# Antibody design against V-type ATP synthase subunit F

The target is V-type ATP synthase subunit F: MSDHYKIAVLGDQDSVLGFKALGLDVFPAETVEEGRETLHRLARESYAIVYLTEQLAQGLAPEIARYKDDLTPAIILIPGKSGSLGIGMDNVKKSVERAVGADIL

The starting antibody Fv, numbered sequentially along each chain: VH: EVQLLESGGGLVQPGGSLRLTCATSGFTFSDYIMSWVRQAPGKGLEWVSSYDNGLDMEYYADSVKGRFTISRDNSKSTLSLHMNSLRAEDSALYFCAKLGDPYLPSFAADSWGQGTLVTVSS VL: DIQMTQSPSTLSASVGDRVTITCRASQSVGMFLAWYQQKPGKAPKLLIYTISNLQSGVPSRFSGSGSGTEFTLTISSLQPDDFATYYCQHANPKPSTFGQGTKVEIK

Backbone model:
Amino acid sequence: MSDHYKIAVLGDQDSVLGFKALGLDVFPAETVEEGRETLHRLARESYAIVYLTEQLAQGLAPEIARYKDDLTPAIILIPGKSGSLGIGMDNVKKSVERAVGADIL
Amino acid sequence: EVQLLESGGGLVQPGGSLRLTCATSGFTFSDYIMSWVRQAPGKGLEWVSSYDNGLDMEYYADSVKGRFTISRDNSKSTLSLHMNSLRAEDSALYFCAKLGDPYLPSFAADSWGQGTLVTVSS
Amino acid sequence: DIQMTQSPSTLSASVGDRVTITCRASQSVGMFLAWYQQKPGKAPKLLIYTISNLQSGVPSRFSGSGSGTEFTLTISSLQPDDFATYYCQHANPKPSTFGQGTKVEIK
């Protein structure tokens, strides 16, 4: 695929750092304030997809709703390292690995 | 095997109400985005509504906004569409559809039910 | 809302023909473009997602291409099972739109 779309992962460092090896843009944010600023920046920079940890998303409901009707970004919640004892994050990583291997992302 | 089975269609007068239900099996219902898509006789496909289980958000086509309500029951793995203030142009075969892997961002519907027919006629 | 316009609306073809169907979007849809096949009395079947990726179980004679606002579905050698109506879709949970359809008929 000659077109490459910008894909971000936003959340606590422990949750997001491993996605850097998959070629995604990683944005650590440890507070709701940092997450809010970063999410708005990612929207302004026309990121196609933002994977957002559920823990950070709990404080960002108004911001997520603001982008509900926009074509970009598509916000996809991921469980984070502390959620679901890590099982959900393994599933997310498997899906992303498959998508990168298929040149979808 | 993914299965989607719609029910609740029927004949109703203009201004009336119906509740469509989609019974699902073969996947973890609460992980997936679900959609209703309709097709009027002899016409093309028209998206109606989606429920994003991940974001807990509802989306509606402008033509049905304010009249239709999408909902789900995760304990029964069912999707519902509550249709109020029905009009003749709402007459269609209504399909339930499951979108693909929630973390693979295609948003394409990879599984469909057979549809349930809604006829709005006096 | 993004409008999706397909051409042609109807196409007559013979078995073995190469068939090309075009889908134009009123604005860029990025990667969120899918193609479906539908036969009379049946539910749609997903053929292609994210512009060019073939859904599992779909024959390799189907392919998709395009970018920005213009996309194509190609059937390299039409088979009897391929006479159907085809729809493109701007596929996302936010306002999702289908093209009006292209019916492929026996010549």

Every structure and binding outcome here is a computer prediction, not a measurement.

## The CDR-H2 and CDR-H3 loops

Q: If heavy-chain E58W + P105Q + light-chain F32W were the only difference from the parent, would predicted binding remain the same?

A: No, it would fall sharply. In the parent, E58's backbone hydrogen-bonds to target K68, while P105 rests against target I49 and F32 grazes it. The variant has no reliable pose, leaving the cause unclear.

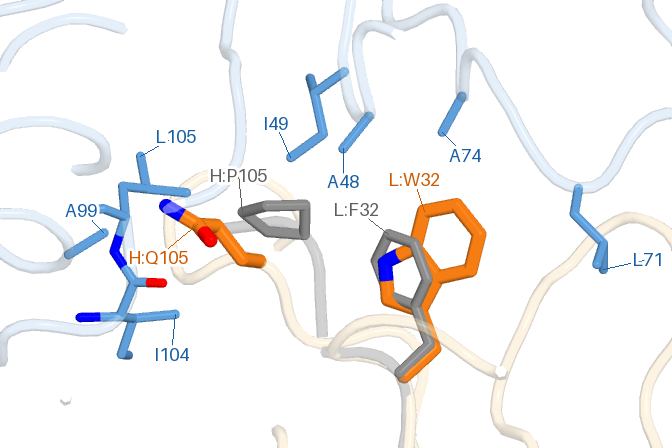
Heavy-chain P105Q + light-chain F32W overlaid on the parent's pose near target I49 and I104, with old side chains gray, new ones orange and target residues blue. Throughout, dashed lines are the polar contacts of just the one model drawn; some don't hold up in repeat predictions, and the text doesn't count them.

Q: Quick sanity check on heavy-chain E58S + P102F + light-chain I51F: gain, loss, or wash?

A: A predicted loss. S58 keeps the backbone bond to target K68, and both phenylalanines make only glancing contact. The pose shifts, costing heavy-chain D101 its hydrogen bond to target S95 and salt bridge to R98. Heavy-chain Y103 also loses its backbone bond to target Y51.

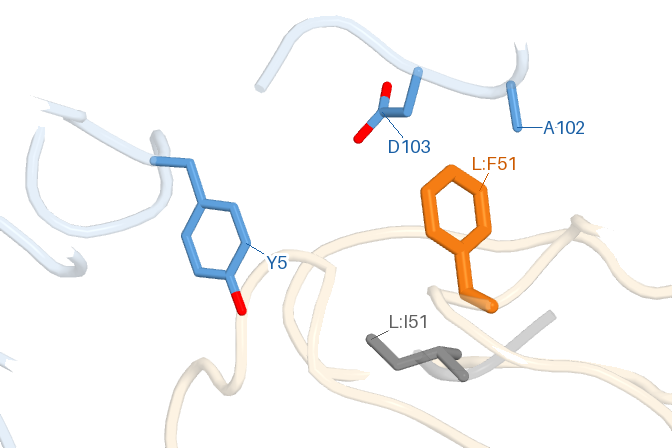
Light-chain I51F beside target Y5, A102 and D103.

Q: Gain, loss or no change from heavy-chain Y59K + P105M?

A: A large predicted loss, with no dependable pose. Y59 lies against target K68, where another lysine could be repelled. Methionine might also loosen a loop that proline holds against target I49.

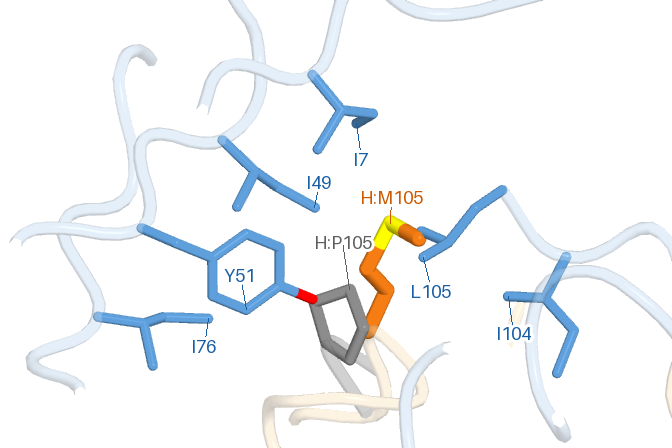
Heavy-chain P105M overlaid on the parent's pose near target I49, Y51 and I76.

Q: If we make heavy-chain L55D + light-chain T50F, do we lose affinity?

A: Yes, predicted affinity plummets, and the pose is uncertain. The parent's L55 contacts target L77, and T50 contacts target I104. Burying a charge against leucine is plausibly costly, though phenylalanine's bulk could also contribute.

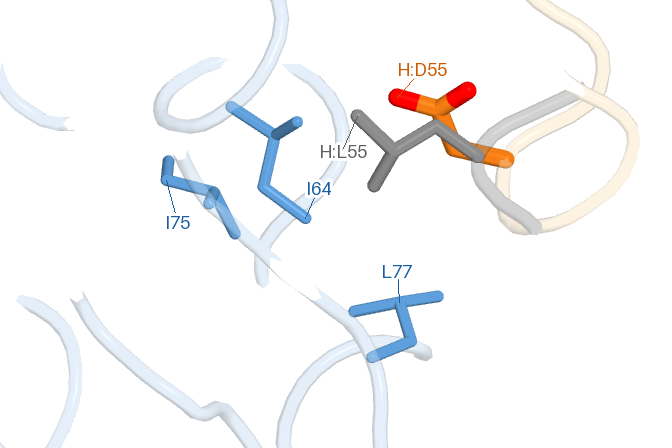
Heavy-chain L55D overlaid on the parent's pose near target I64, I75 and L77.

Q: With only heavy-chain P102G + Y103F changed, would predicted binding hold steady?

A: No, it would decrease. P102 only brushes target I76, but Y103 nestles among target I76, I78 and V92. Without a trustworthy pose, a floppier loop and the missing hydroxyl both remain possible explanations.

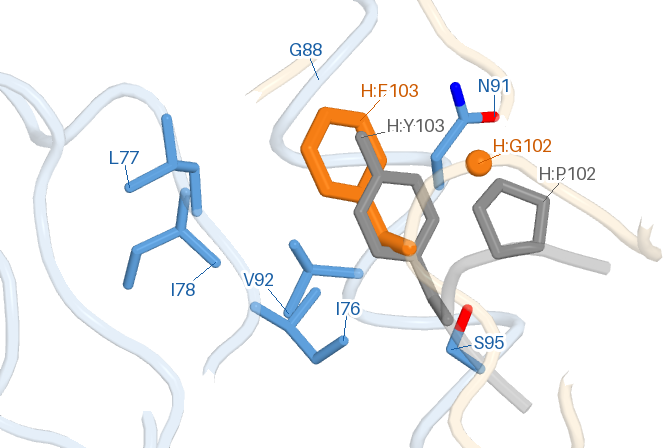
Heavy-chain P102G + Y103F near target I76, I78 and V92.

## CDR-L1 and the tip of CDR-H3

Q: Quick check on light-chain M31I: gain, loss, or wash?

A: A predicted gain, making this the new parent. Isoleucine stays against target Y5, gives up the backbone bond to it, and trades target I49 for I104. Heavy-chain L55 also picks up target I75. A compact, branched side chain may suit this hydrophobic patch better than flexible methionine.

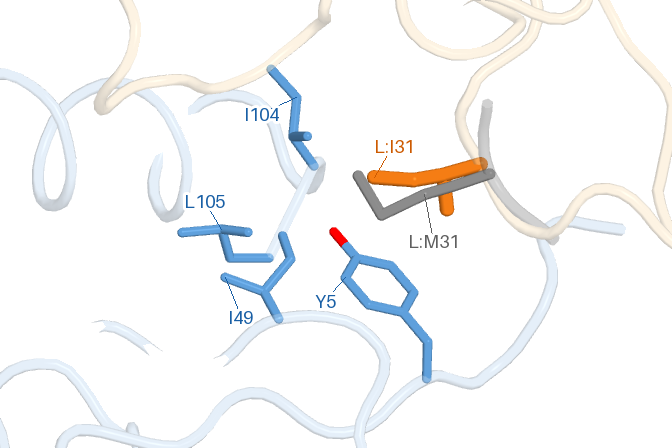
Light-chain M31I among target Y5, I49, I104 and L105.

Q: Gain, loss or no change from heavy-chain Y103G + P105F + light-chain Y49F?

A: A large predicted loss, without a credible pose. Glycine removes the ring that meets target I76, I78 and V92, probably leaving a cavity. The round also replaces P105, against target I49 and I76, and strips the hydroxyl from Y49, against target I104.

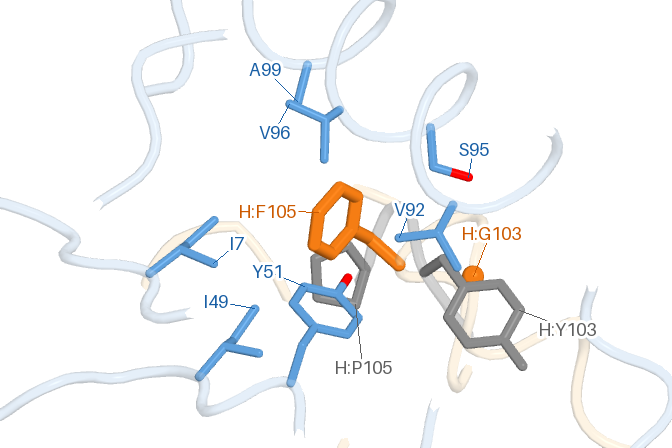
Heavy-chain Y103G + P105F near target I49, Y51 and V92.

Q: If we make heavy-chain P102V, do we lose affinity?

A: Yes, predicted affinity falls. Valine skims target P79 instead of I76, and the pose moves. Hydrogen bonds from heavy-chain E58, D101 and Y103 to target K68, S95 and Y51, respectively, disappear. Proline probably matters for loop shape, consistent with the earlier losses involving this position.

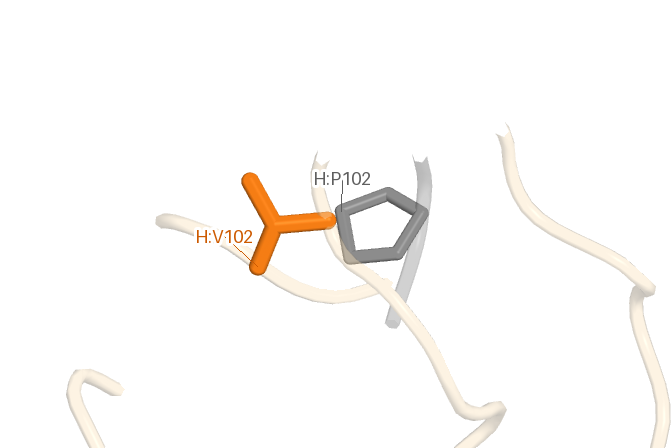
Heavy-chain P102V, with the parent overlaid on the new pose and no target residue close enough to draw.

## CDR-L3 and the target's L71 to I78 stretch

Q: If light-chain N92H + P95R were the only difference, would predicted binding remain the same?

A: No, it would increase, and both mutations carry forward. Where N92 merely grazed target L71, histidine lies against it and hydrogen-bonds to its backbone. R95 lightly touches target D69 and L71, where proline had no stable contact. Histidine looks the likelier contributor, but is not tested alone.

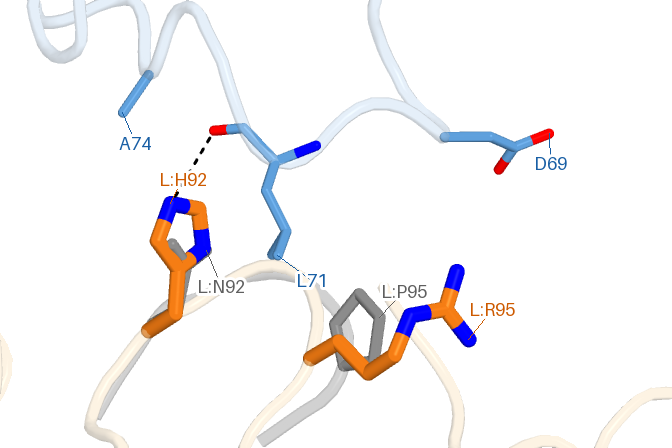
Light-chain N92H + P95R near target D69, L71 and A74.

Q: Sanity check on heavy-chain D52F + F107M: gain, loss, or wash?

A: A predicted loss. F52 gains packing on target I76, whereas aspartate only brushed I75. But M107 abandons phenylalanine's contacts with target I49, A74 and I76, just skimming R98. That lost aromatic packing may outweigh the addition.

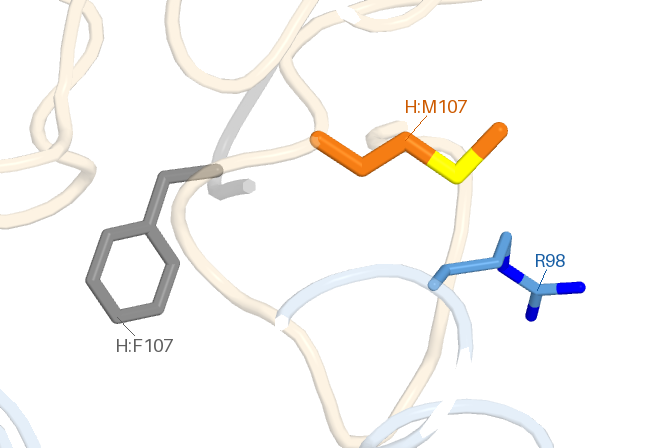
Heavy-chain F107M near target R98, with the parent overlaid on the new pose.

Q: Gain, loss or no change from heavy-chain Y59F + Y103R + light-chain S28E?

A: A large predicted loss. F59 still meets target K68, and E28 newly reaches target H4. Arginine, however, replaces tyrosine's close fit against target Y51, I76, I78 and V92 with glancing contacts, and heavy-chain D101 loses target S95. A charge probably suits this largely hydrophobic site poorly.

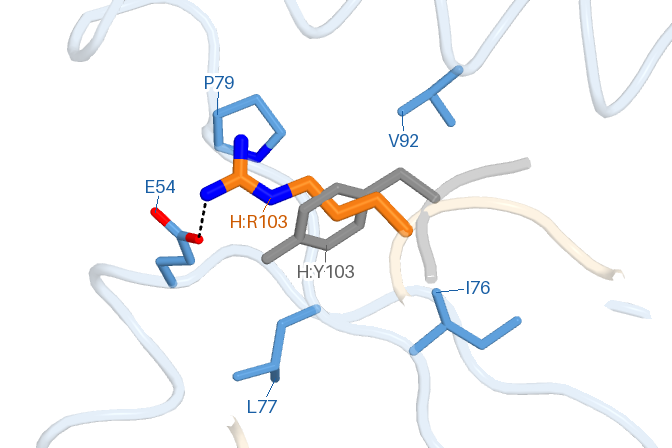
Heavy-chain Y103R near target E54, I76 and V92, with the parent overlaid on the new pose.

Q: If we make heavy-chain D52Y + light-chain S28E + P93Y, do we lose affinity?

A: No, predicted affinity rises, and all three join the parent. Y52 goes beyond aspartate's light touch, hydrogen-bonding to the backbone of target I75 and L77. Y93, unlike proline, rests on target A74 and bonds to I75's backbone. Position 28 has no lasting contact before or after. Tyrosine's ring and hydroxyl seem suited to this exposed strand, though no mutation is isolated.

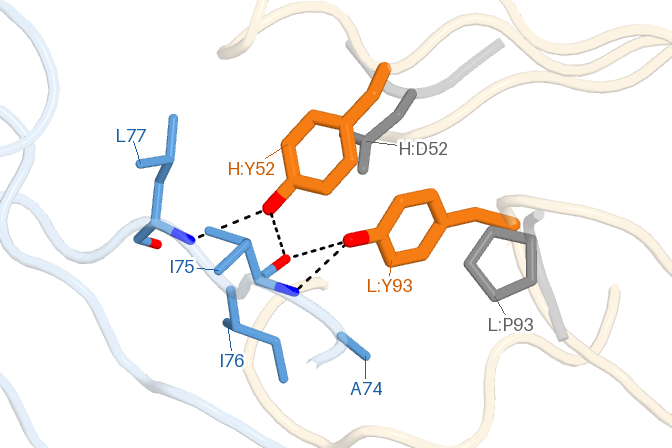
Heavy-chain D52Y + light-chain P93Y along target A74, I75, I76 and L77.

## Around target K68 and D69

Q: With only heavy-chain G54L + M57I changed, would predicted binding hold steady?

A: Yes, roughly, and the parent stays. L54 packs against target L77, which glycine hardly reached. I57 keeps target K68 but loses methionine's contacts with I64 and A65. The effects may cancel.

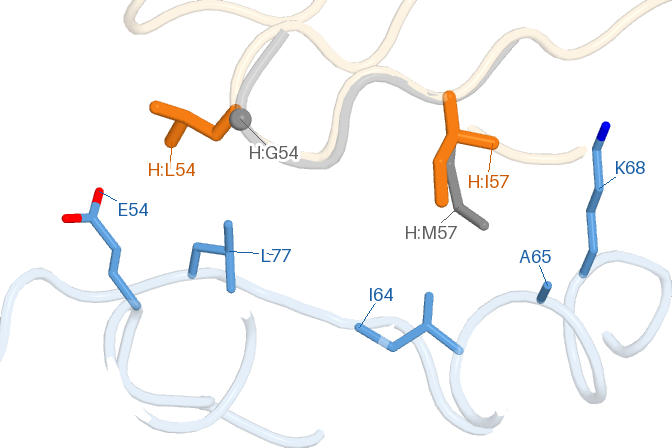
Heavy-chain G54L + M57I near target I64, A65, K68 and L77.

Q: Quick check on light-chain R95F: gain, loss, or wash?

A: A predicted wash, so R95 stays. In this parent, arginine bonds to target D69's backbone and leans on L71. Phenylalanine makes no persistent contact, suggesting those interactions contribute little.

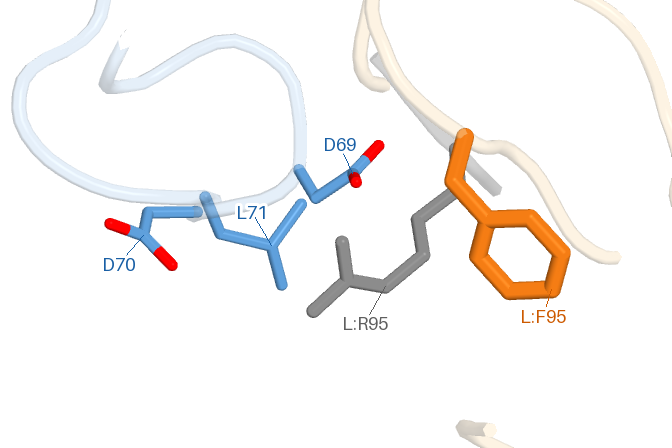
Light-chain R95F near target D69, D70 and L71.

Q: Gain, loss or no change from heavy-chain Y59D + Y103I?

A: A large predicted loss. D59 still contacts target K68, and I103 keeps the backbone bond to target Y51 and packing on I78 and V92. These contacts explain little, but nearby heavy-chain D101 loses both target S95 and R98, which may matter more.

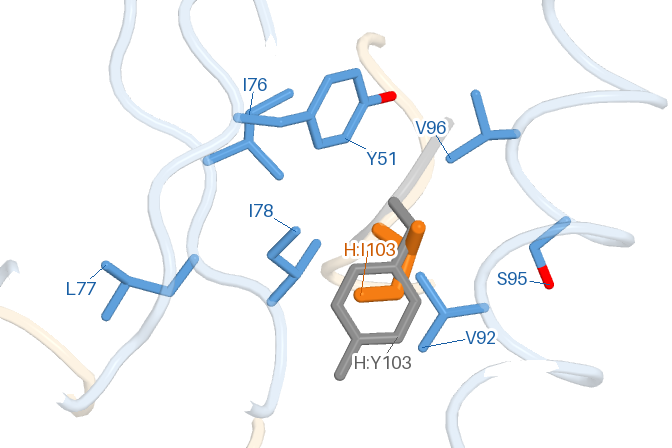
Heavy-chain Y103I among target Y51, I78, V92 and S95.

## The whole interface

The best design comes from round 12 and carries heavy-chain D52Y + light-chain S28E + M31I + N92H + P93Y + P95R. It has a confidently modelled interface and is predicted to bind far better than the start.

Its sequence: VH: EVQLLESGGGLVQPGGSLRLTCATSGFTFSDYIMSWVRQAPGKGLEWVSSYYNGLDMEYYADSVKGRFTISRDNSKSTLSLHMNSLRAEDSALYFCAKLGDPYLPSFAADSWGQGTLVTVSS VL: DIQMTQSPSTLSASVGDRVTITCRASQEVGIFLAWYQQKPGKAPKLLIYTISNLQSGVPSRFSGSGSGTEFTLTISSLQPDDFATYYCQHAHYKRSTFGQGTKVEIK

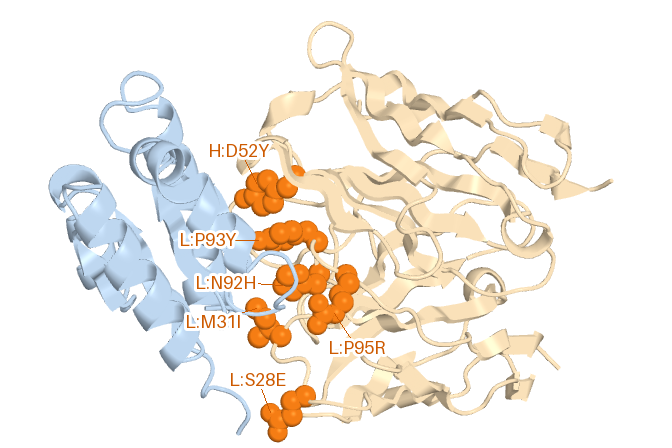
The final complex, with the target pale blue, the antibody pale orange and mutated side chains as orange spheres.

The predictions favor hydrophobic coverage edged with hydrogen bonds to the target's backbone. Heavy-chain Y103, L104, P105 and F107 supply nonpolar surfaces for target I49, I76, I78, V92, A99 and I104, while heavy-chain D101 offers a carboxylate to target S95 and R98. Heavy-chain L55 and M57 cover the area around target I64, and light-chain 31 prefers isoleucine to methionine.

For the target's backbone from Y67 to L77, the favored designs use side chains that both pack and hydrogen-bond: light-chain H92, Y93 and K94, joined by the hydrogen bonds of heavy-chain Y52. Light-chain 95 tolerates arginine or phenylalanine.

The predictions argue against replacing heavy-chain P102, burying charges in hydrophobic patches, or disturbing heavy-chain D101's bonds. Heavy-chain Y59, Y103 and P105 are also best kept: every variant changing them fares worse, although always alongside other mutations.